Q: What is the target, and where does the binder sit on it?

A: It is Cx9C motif-containing protein 4, a mitochondrial protein from the fungal family Nectriaceae. The site combines helices with neighbouring loops. All structures and binding outcomes here are computed rather than measured.

Q: The target sequence is: MASMKTPKDDAEAKPACLPRACAIQDCLTRNNYNDAKCQTAIKALYECCEVFYERNGDEGTTPCCPKPNLLRLKMQQLREGN

The starting design, a 78-residue minibinder, is: GPEEEIRELRRVVARARRKMERALERSPNGDEDAREAVALFLLALAKAKSAEEAERHFKAGKAFLRIVHGIDVDAVPD

The predicted pose of the binder on its target:
Amino acid sequence: MASMKTPKDDAEAKPACLPRACAIQDCLTRNNYNDAKCQTAIKALYECCEVFYERNGDEGTTPCCPKPNLLRLKMQQLREGN
Amino acid sequence: GPEEEIRELRRVVARARRKMERALERSPNGDEDAREAVALFLLALAKAKSAEEAERHFKAGKAFLRIVHGIDVDAVPD
């Protein structure tokens, strides 16, 4: 049976991805709310959100994630050198 | 004094609530997930014990809505 020995536990938090959302808030607080200094934490959230929608379908909901269409745009922008 | 500090805290919280709720109403991205995110931030604001703490929560919430939900709270007129 395929093991979940390295799942992204944060996608299974309640609400989903909350630890990654908290990491963004912490980063912003430390960096005077400068998004550019927090891109690693922001990318980590989007990665959690991808796992969340993979597991729950596009109809899944969490306050911590952009909707699937917006998430796709954000990830595309990152790949194009955002 | 302590009375002035409480009044300033209440002012910050009230302004933050008003601006976030209006941003949700104005934005095409103001869906149920964004509304739940604002509800969570407003709960944190309600627990703030100083105006400075409330301002930090407000700034963080504005940035989160911009980053994650594409909602610009600062675009809302005062």
């Amino acid at each position: 049976m395929a093991s979940m020995k390295t799942p992204k536990d944060d996608a299974e938090a309640k609400p989903a991805c909350l630890p990654r959302a908290c990491a963004i808030q912490d980063c912003l607080t430390r960096n005077n709310y400068n998004d550019a200094k927090c891109q690693t934490a922001i990318k980590a959230l989007y990665e959690c959100c991808e796992v969340f929608y993979e597991r729950n379908g596009d109809e899944g909901t969490t306050p911590c994630c952009p909707k699937p269409n917006l998430l796709r745009l954000k990830m595309q922008q990152l790949r194009e050198g955002n | 004094g302590p009375e002035e500090e409480i009044r300033e805290l209440r002012r910050v919280v009230a302004r933050a609530r008003r601006k976030m709720e209006r941003a949700l109403e104005r934005s095409p991205n103001g869906d149920e997930d964004a509304r739940e995110a604002v509800a969570l931030f407003l709960l944190a604001l309600a627990k703030a014990k100083s105006a400075e703490e409330a301002e930090r929560h407000f700034k963080a919430g504005k940035a989160f809505l911009r980053i994650v939900h594409g909602i610009d709270v600062d675009a809302v007129p005062d």

How do they meet?

A: The binder's second helix lies against the target loop running from Thr61 to Lys67. Its third helix sets Phe64, Ile67 and Val68 against a largely nonpolar patch that includes target Leu28, Ile42 and Leu45, with target Tyr33 and Asp35 nearby.

Q: Which way does lysine in place of binder Ile67 shift affinity?

A: Sharply downward, in the prediction. Isoleucine rests against target Leu28, Asp35 and Ile42, and its backbone hydrogen-bonds to target Tyr46. This variant cannot be placed reliably on the target, so there are no new contacts to explain the loss. Isoleucine stays.

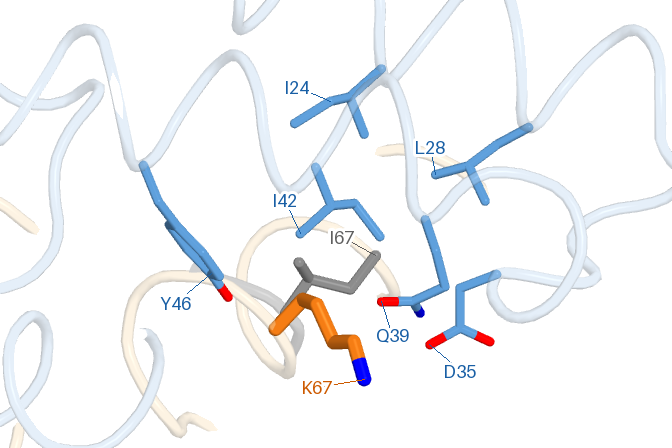
Lysine (orange, new) in place of binder Ile67 (gray, old), with target residues in blue, including Leu28, Asp35 and Ile42. In every panel, a dashed line is a polar contact in that particular model; some don't hold up in repeat predictions, and the text doesn't count them.

Q: Which binds more tightly, the starting design or a variant with valine in place of binder Lys59?

A: The starting design is predicted to. Both side chains touch target Tyr33. Short, branched valine may cover the ring less well than lysine's long carbon chain.

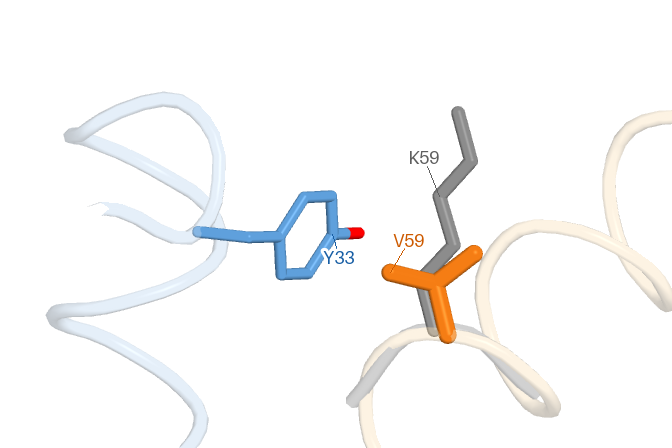
Valine in place of binder Lys59, beside target Tyr33.

Q: Does asparagine in place of binder Ile67 leave affinity intact?

A: No, predicted affinity drops. Asparagine keeps the contacts with target Ile42 and Tyr46 and hydrogen-bonds to target Asp35, while binder Asp31 gains a salt bridge to target Lys67. But contact with target Leu28 disappears, and the polar gains apparently do not compensate.

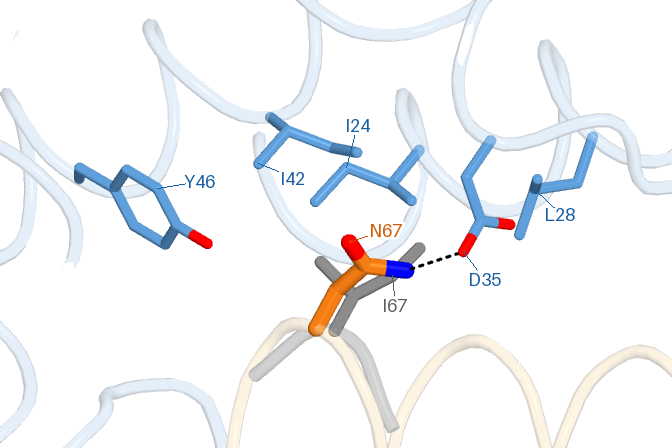
Asparagine in place of binder Ile67, near target Leu28, Asp35 and Ile42.

Q: Does a variant with leucine in place of binder Lys59 gain or lose affinity?

A: Neither; computed affinity is conserved, and lysine stays. Leucine also lies against target Tyr33. Taken with valine, this suggests that reach matters more here than charge.

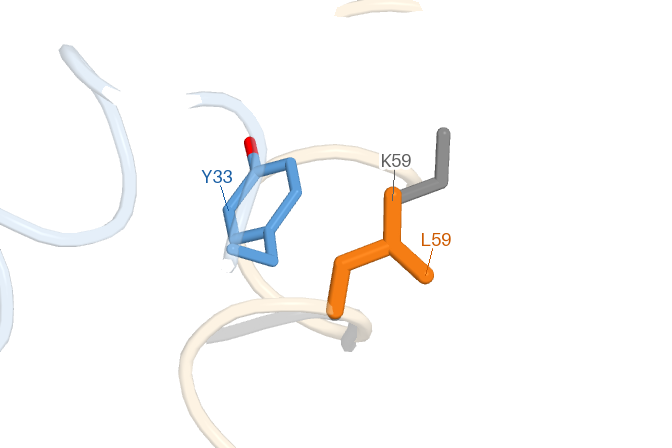
Leucine in place of binder Lys59, beside target Tyr33.

Q: Where does affinity go with glutamate in place of binder Asp31 and methionine in place of His69?

A: It is expected to fall. Position 31 loses its contact with target Lys67. Methionine touches target Cys65 and Pro66 but gives up histidine's hydrogen bond to the backbone of target Pro63. Either change could be responsible.

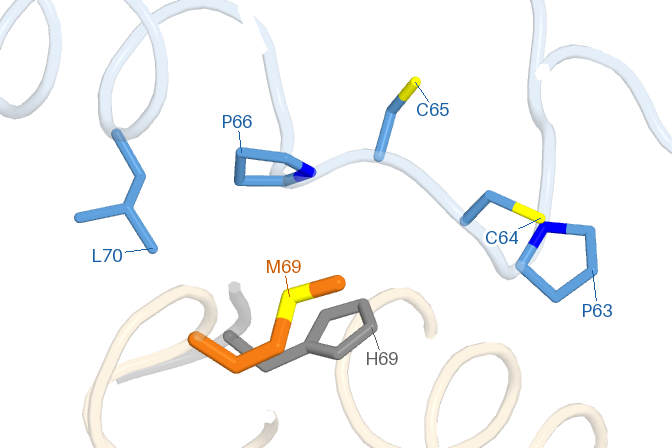
Methionine in place of binder His69, near target Pro63, Cys65 and Pro66.

Q: Compare asparagine in place of binder Asp33 with the starting design. Which binds more tightly?

A: The variant, by a large predicted margin, and it becomes the best design so far. Like aspartate, asparagine touches target Thr61, Thr62 and Lys67 and hydrogen-bonds to the Thr62 backbone. It trades the salt bridge with target Lys67 for hydrogen bonds to target Tyr53 and the backbone of target Cys65. Its amide can donate hydrogen bonds as well as accept them, which probably suits this loop's exposed backbone.

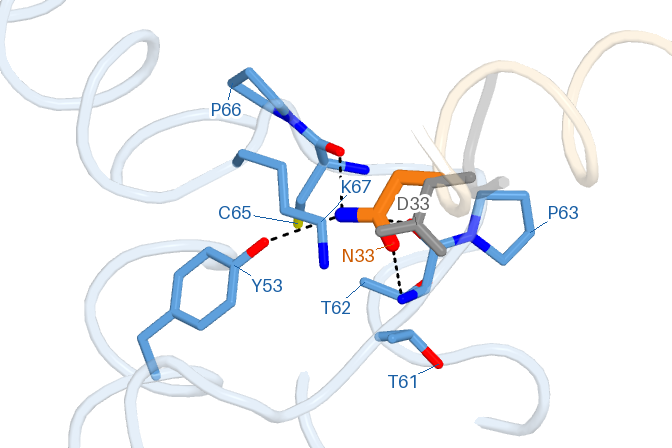
Asparagine in place of binder Asp33, among target Tyr53, Thr62, Cys65 and Lys67.

Q: With Asn33 carried forward, does leucine in place of binder Arg56 leave affinity intact?

A: Yes, modelled affinity holds. Either residue only grazes target Tyr33. A backbone hydrogen bond appears between binder Ala60 and target Gln25, without evident benefit, and arginine stays.

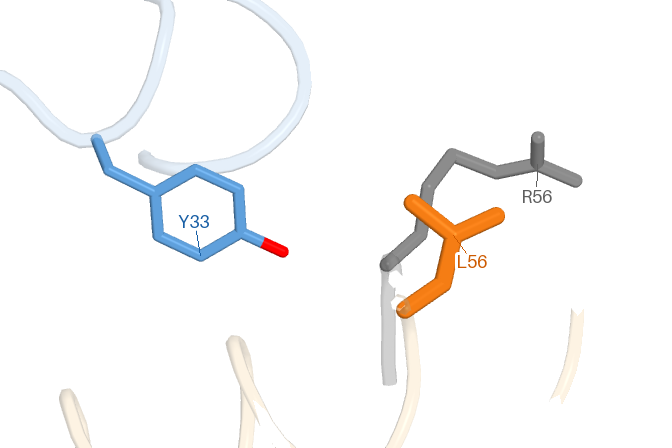
Leucine in place of binder Arg56, near target Tyr33.

Q: Is affinity gained or lost with lysine in place of binder Arg56?

A: Neither, by the prediction, so the change is not kept. Lysine brushes target Tyr33 as lightly as arginine does, which fits a position at the margin of the interface.

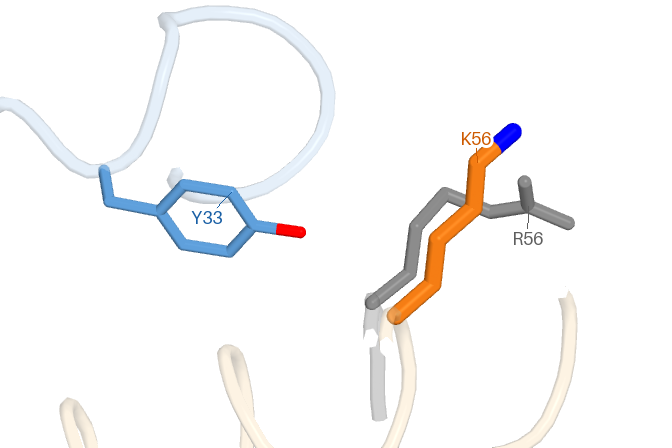
Lysine in place of binder Arg56, near target Tyr33.

Q: Which way does affinity move with isoleucine in place of binder Leu42 and lysine in place of Ile67?

A: Neither way, as computed, and neither change is kept. Binder position 42 makes no lasting target contact. Lysine retains isoleucine's contacts with target Asp35 and Ile42 and its backbone hydrogen bonds to target Tyr46 and Lys74. It loses target Leu28, which binder Ala63 picks up. The same lysine is very costly in the starting design; perhaps Asn33 now steadies the complex, though the change at 42 could also contribute.

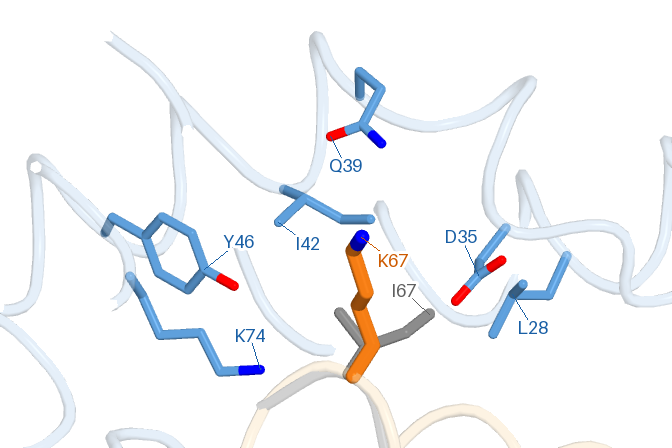
Lysine in place of binder Ile67, near target Asp35, Ile42, Tyr46 and Lys74.

Q: Take glutamate in place of binder Asn33, glutamate in place of Arg66 and phenylalanine in place of His69. Does this variant or the best design so far bind more tightly?

A: The best design so far, by a wide computed margin. Position 33 regains a salt bridge to target Lys67 but loses asparagine's hydrogen bonds. Position 66 loses its salt bridge to target Asp35. Phenylalanine exchanges the hydrogen bond to target Pro63 for contact with Cys65 and Pro66. The lost polar interactions are a likely cause, but their shares cannot be separated.

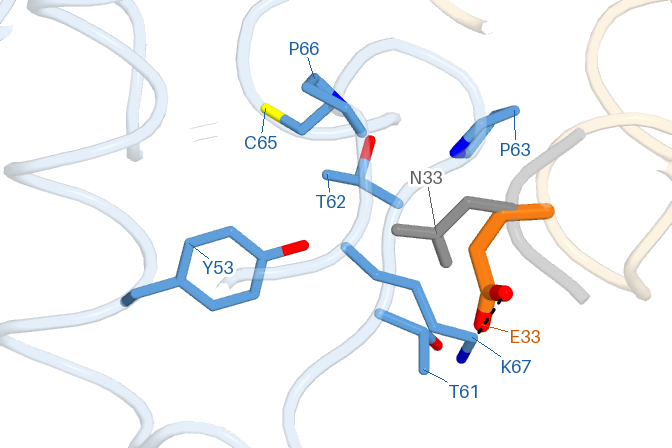
Glutamate in place of binder Asn33, near target Tyr53, Thr61 and Lys67.

Q: Is affinity intact with glutamate in place of binder Lys59, leucine in place of Ala60 and glutamate in place of Val68?

A: No, it is predicted to drop. Position 59 still touches target Tyr33, and leucine settles against target Gln25, Leu28 and Tyr33. Position 68, however, keeps only target Leu45, losing Cys65 and Pro66. A charge in that nonpolar spot is a plausible cost, though it is not isolated here.

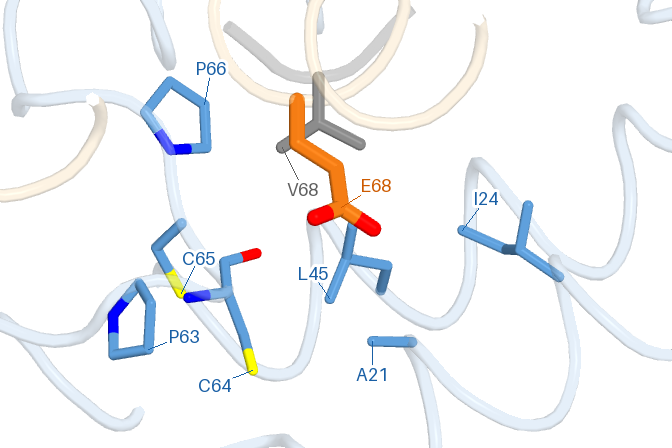
Glutamate in place of binder Val68, near target Leu45, Cys65 and Pro66.

Q: Does the binder gain or lose affinity with tyrosine in place of Val38 and phenylalanine in place of His69?

A: Neither; expected affinity is conserved, and the pair is set aside. Position 38 has no stable target contact either way. Phenylalanine again swaps the hydrogen bond to target Pro63 for contact with Cys65 and Pro66. That trade seems tolerable, pointing to the glutamates at 33 and 66 in the earlier large loss.

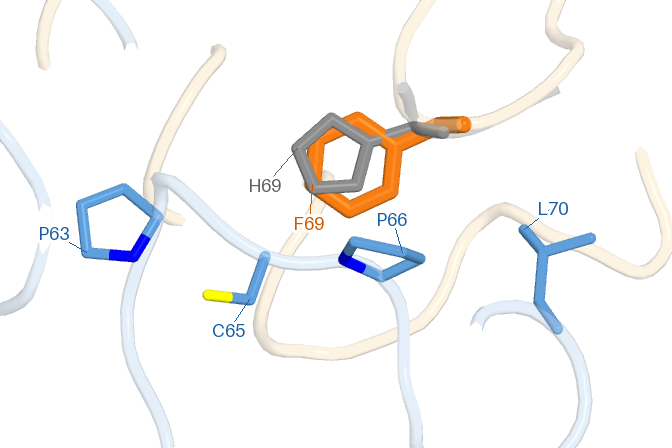
Phenylalanine in place of binder His69, near target Pro63, Cys65 and Pro66.

Q: Consider lysine in place of binder Arg56, valine in place of Ala63 and lysine in place of Ile67. Which binds more tightly, this variant or the best design so far?

A: The variant is predicted to, and all three changes carry forward. Alanine scarcely reaches target Leu28, whereas valine sits against both Leu28 and Asp35. Binder Lys67 leaves target Leu28 and forms a salt bridge with Asp35, while position 56 remains marginal. Valine may supply the nonpolar cover that lysine gives up, though no variant tests it alone.

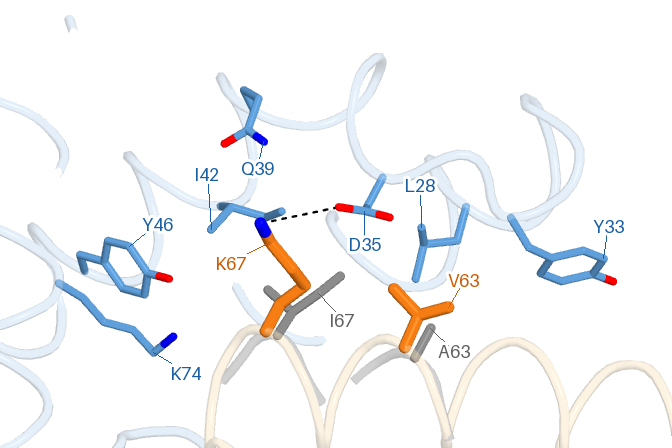
Lysine in place of binder Ile67 and valine in place of Ala63, near target Leu28, Asp35 and Ile42.

Q: In which direction does lysine in place of binder Glu52 shift affinity?

A: Neither; predicted affinity is about the same, and glutamate stays. Neither side chain engages the target consistently, which probably explains why reversing the charge matters so little.

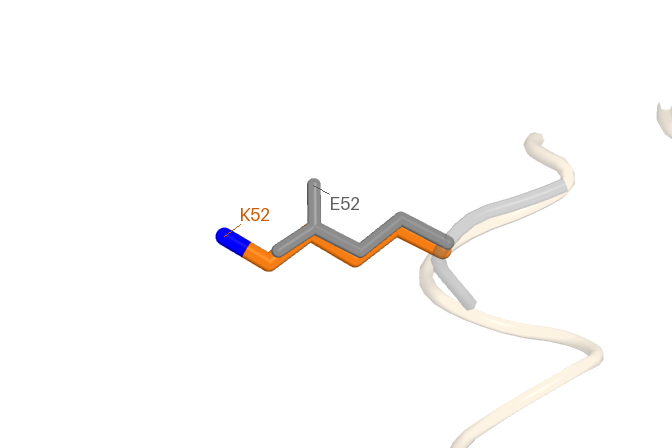
Lysine in place of binder Glu52, with no target residue close enough to draw.

Q: How does a variant with glutamate in place of binder Val63 and methionine in place of Val68 compare with the best design so far?

A: Its modelled binding is far weaker. Glutamate keeps valine's contacts but brings a negative charge close to target Asp35, so repulsion is likely. Methionine gains target Tyr46 and loses Cys65, and its extra length may also contribute.

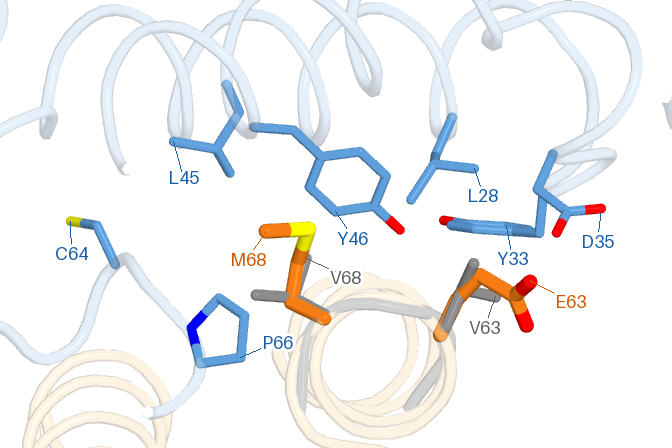
Methionine in place of binder Val68 and glutamate in place of Val63, near target Leu28, Asp35, Leu45 and Tyr46.

Q: Does affinity stay intact with aspartate in place of binder Glu32, leucine in place of Asn33 and isoleucine in place of Val63?

A: No, computed affinity falls steeply. Position 32 loses target Thr61, while isoleucine adds contact with target Tyr33. Leucine touches target Thr62 and Pro63 but, although close to asparagine in size, makes none of its hydrogen bonds. That is the likeliest cause, with the other changes not ruled out.

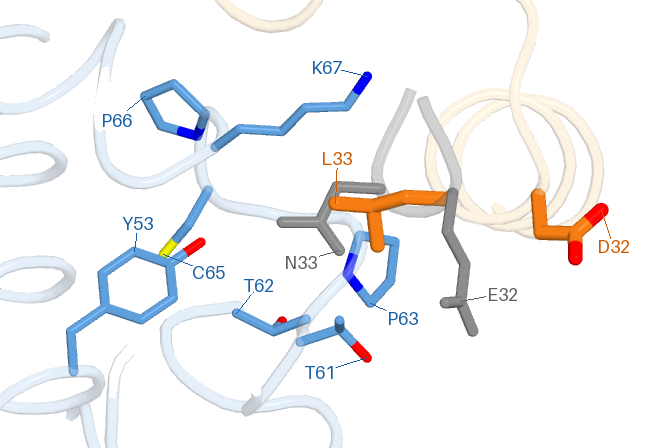
Leucine in place of binder Asn33 and aspartate in place of Glu32, near target Tyr53, Thr61, Thr62 and Pro63.

Q: Is affinity gained or lost with valine in place of binder Ala60 and arginine in place of Lys67?

A: A gain is predicted, making this the best design so far. Valine keeps alanine's contact with target Tyr33 and adds Gln25, although binder Phe41 and Phe64 lose touch with that glutamine. Arginine preserves the salt bridge to target Asp35, and its broader charged group adds a hydrogen bond to target Gln39. Either change, or both, may account for the gain.

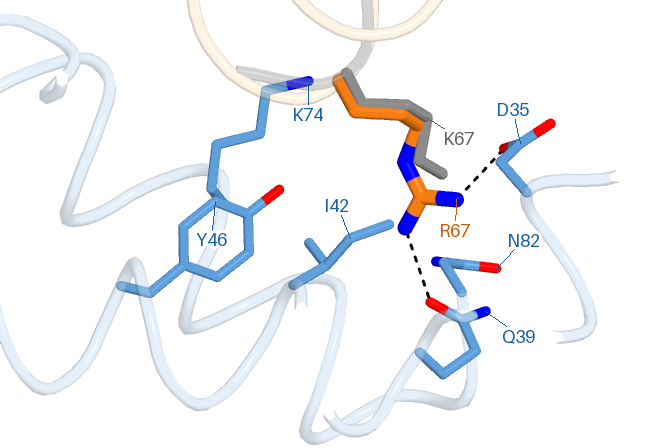
Arginine in place of binder Lys67, near target Asp35, Gln39 and Ile42.

Q: Which way does tryptophan in place of binder Arg67 shift affinity?

A: Downward, in the prediction, so arginine stays. Tryptophan keeps the packing and backbone hydrogen bonds and also hydrogen-bonds to target Asp35. It lacks the salt bridge and the bond to target Gln39, and bulk seems a poor substitute for them.

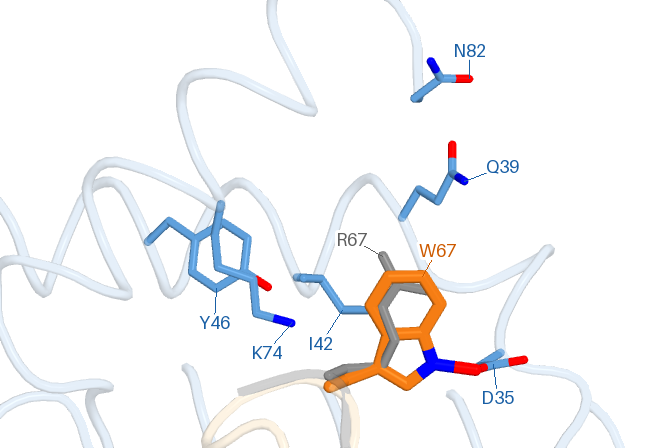
Tryptophan in place of binder Arg67, near target Asp35, Gln39 and Ile42.

Q: Which design is best overall?

A: The one with asparagine in place of binder Asp33, lysine in place of Arg56, valine in place of both Ala60 and Ala63, and arginine in place of Ile67. It is predicted to bind far better than the start, with a confidently modelled interface.

Its sequence is: GPEEEIRELRRVVARARRKMERALERSPNGDENAREAVALFLLALAKAKSAEEAEKHFKVGKVFLRRVHGIDVDAVPD

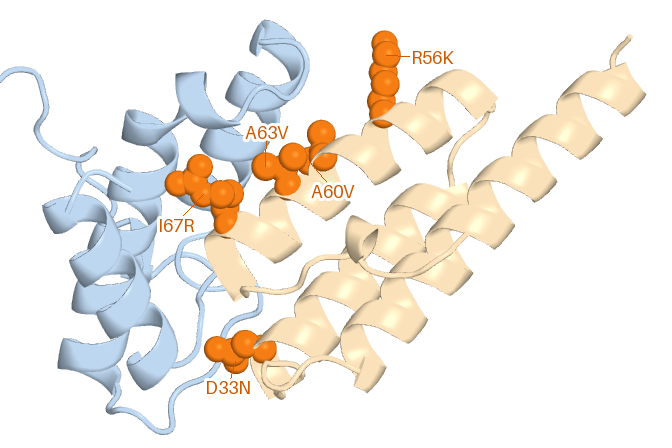
The final complex, with the target pale blue, the binder pale orange and side chains that differ from the start as orange spheres.

Q: What does this target want from a binder?

A: Most clearly, the predictions favor asparagine at binder position 33, a neutral amide that hydrogen-bonds to target Tyr53 and the loop backbone. Designs with an acid or leucine there fare much worse.

On the binder's third helix, they favor compact nonpolar side chains: valine at 60 beside target Gln25 and Tyr33, at 63 against target Leu28, and at 68 against target Leu45 and Cys65, though this evidence comes from combined changes. Binder Phe64 sits in the same patch but is never varied. Position 59 seems to need the reach of lysine or leucine toward target Tyr33.

Around target Asp35, they favor positive charge, with arginine at binder positions 66 and 67. The charge at 67 depends on context, appearing in improved designs only alongside Asn33 and Val63. Binder positions 38, 42, 52 and 56 tolerate the changes tried, and 69 accepts phenylalanine. The predictions argue against acids at binder positions 63 and 66, charge or extra length at 68, and trading Arg67's polar contacts for bulk.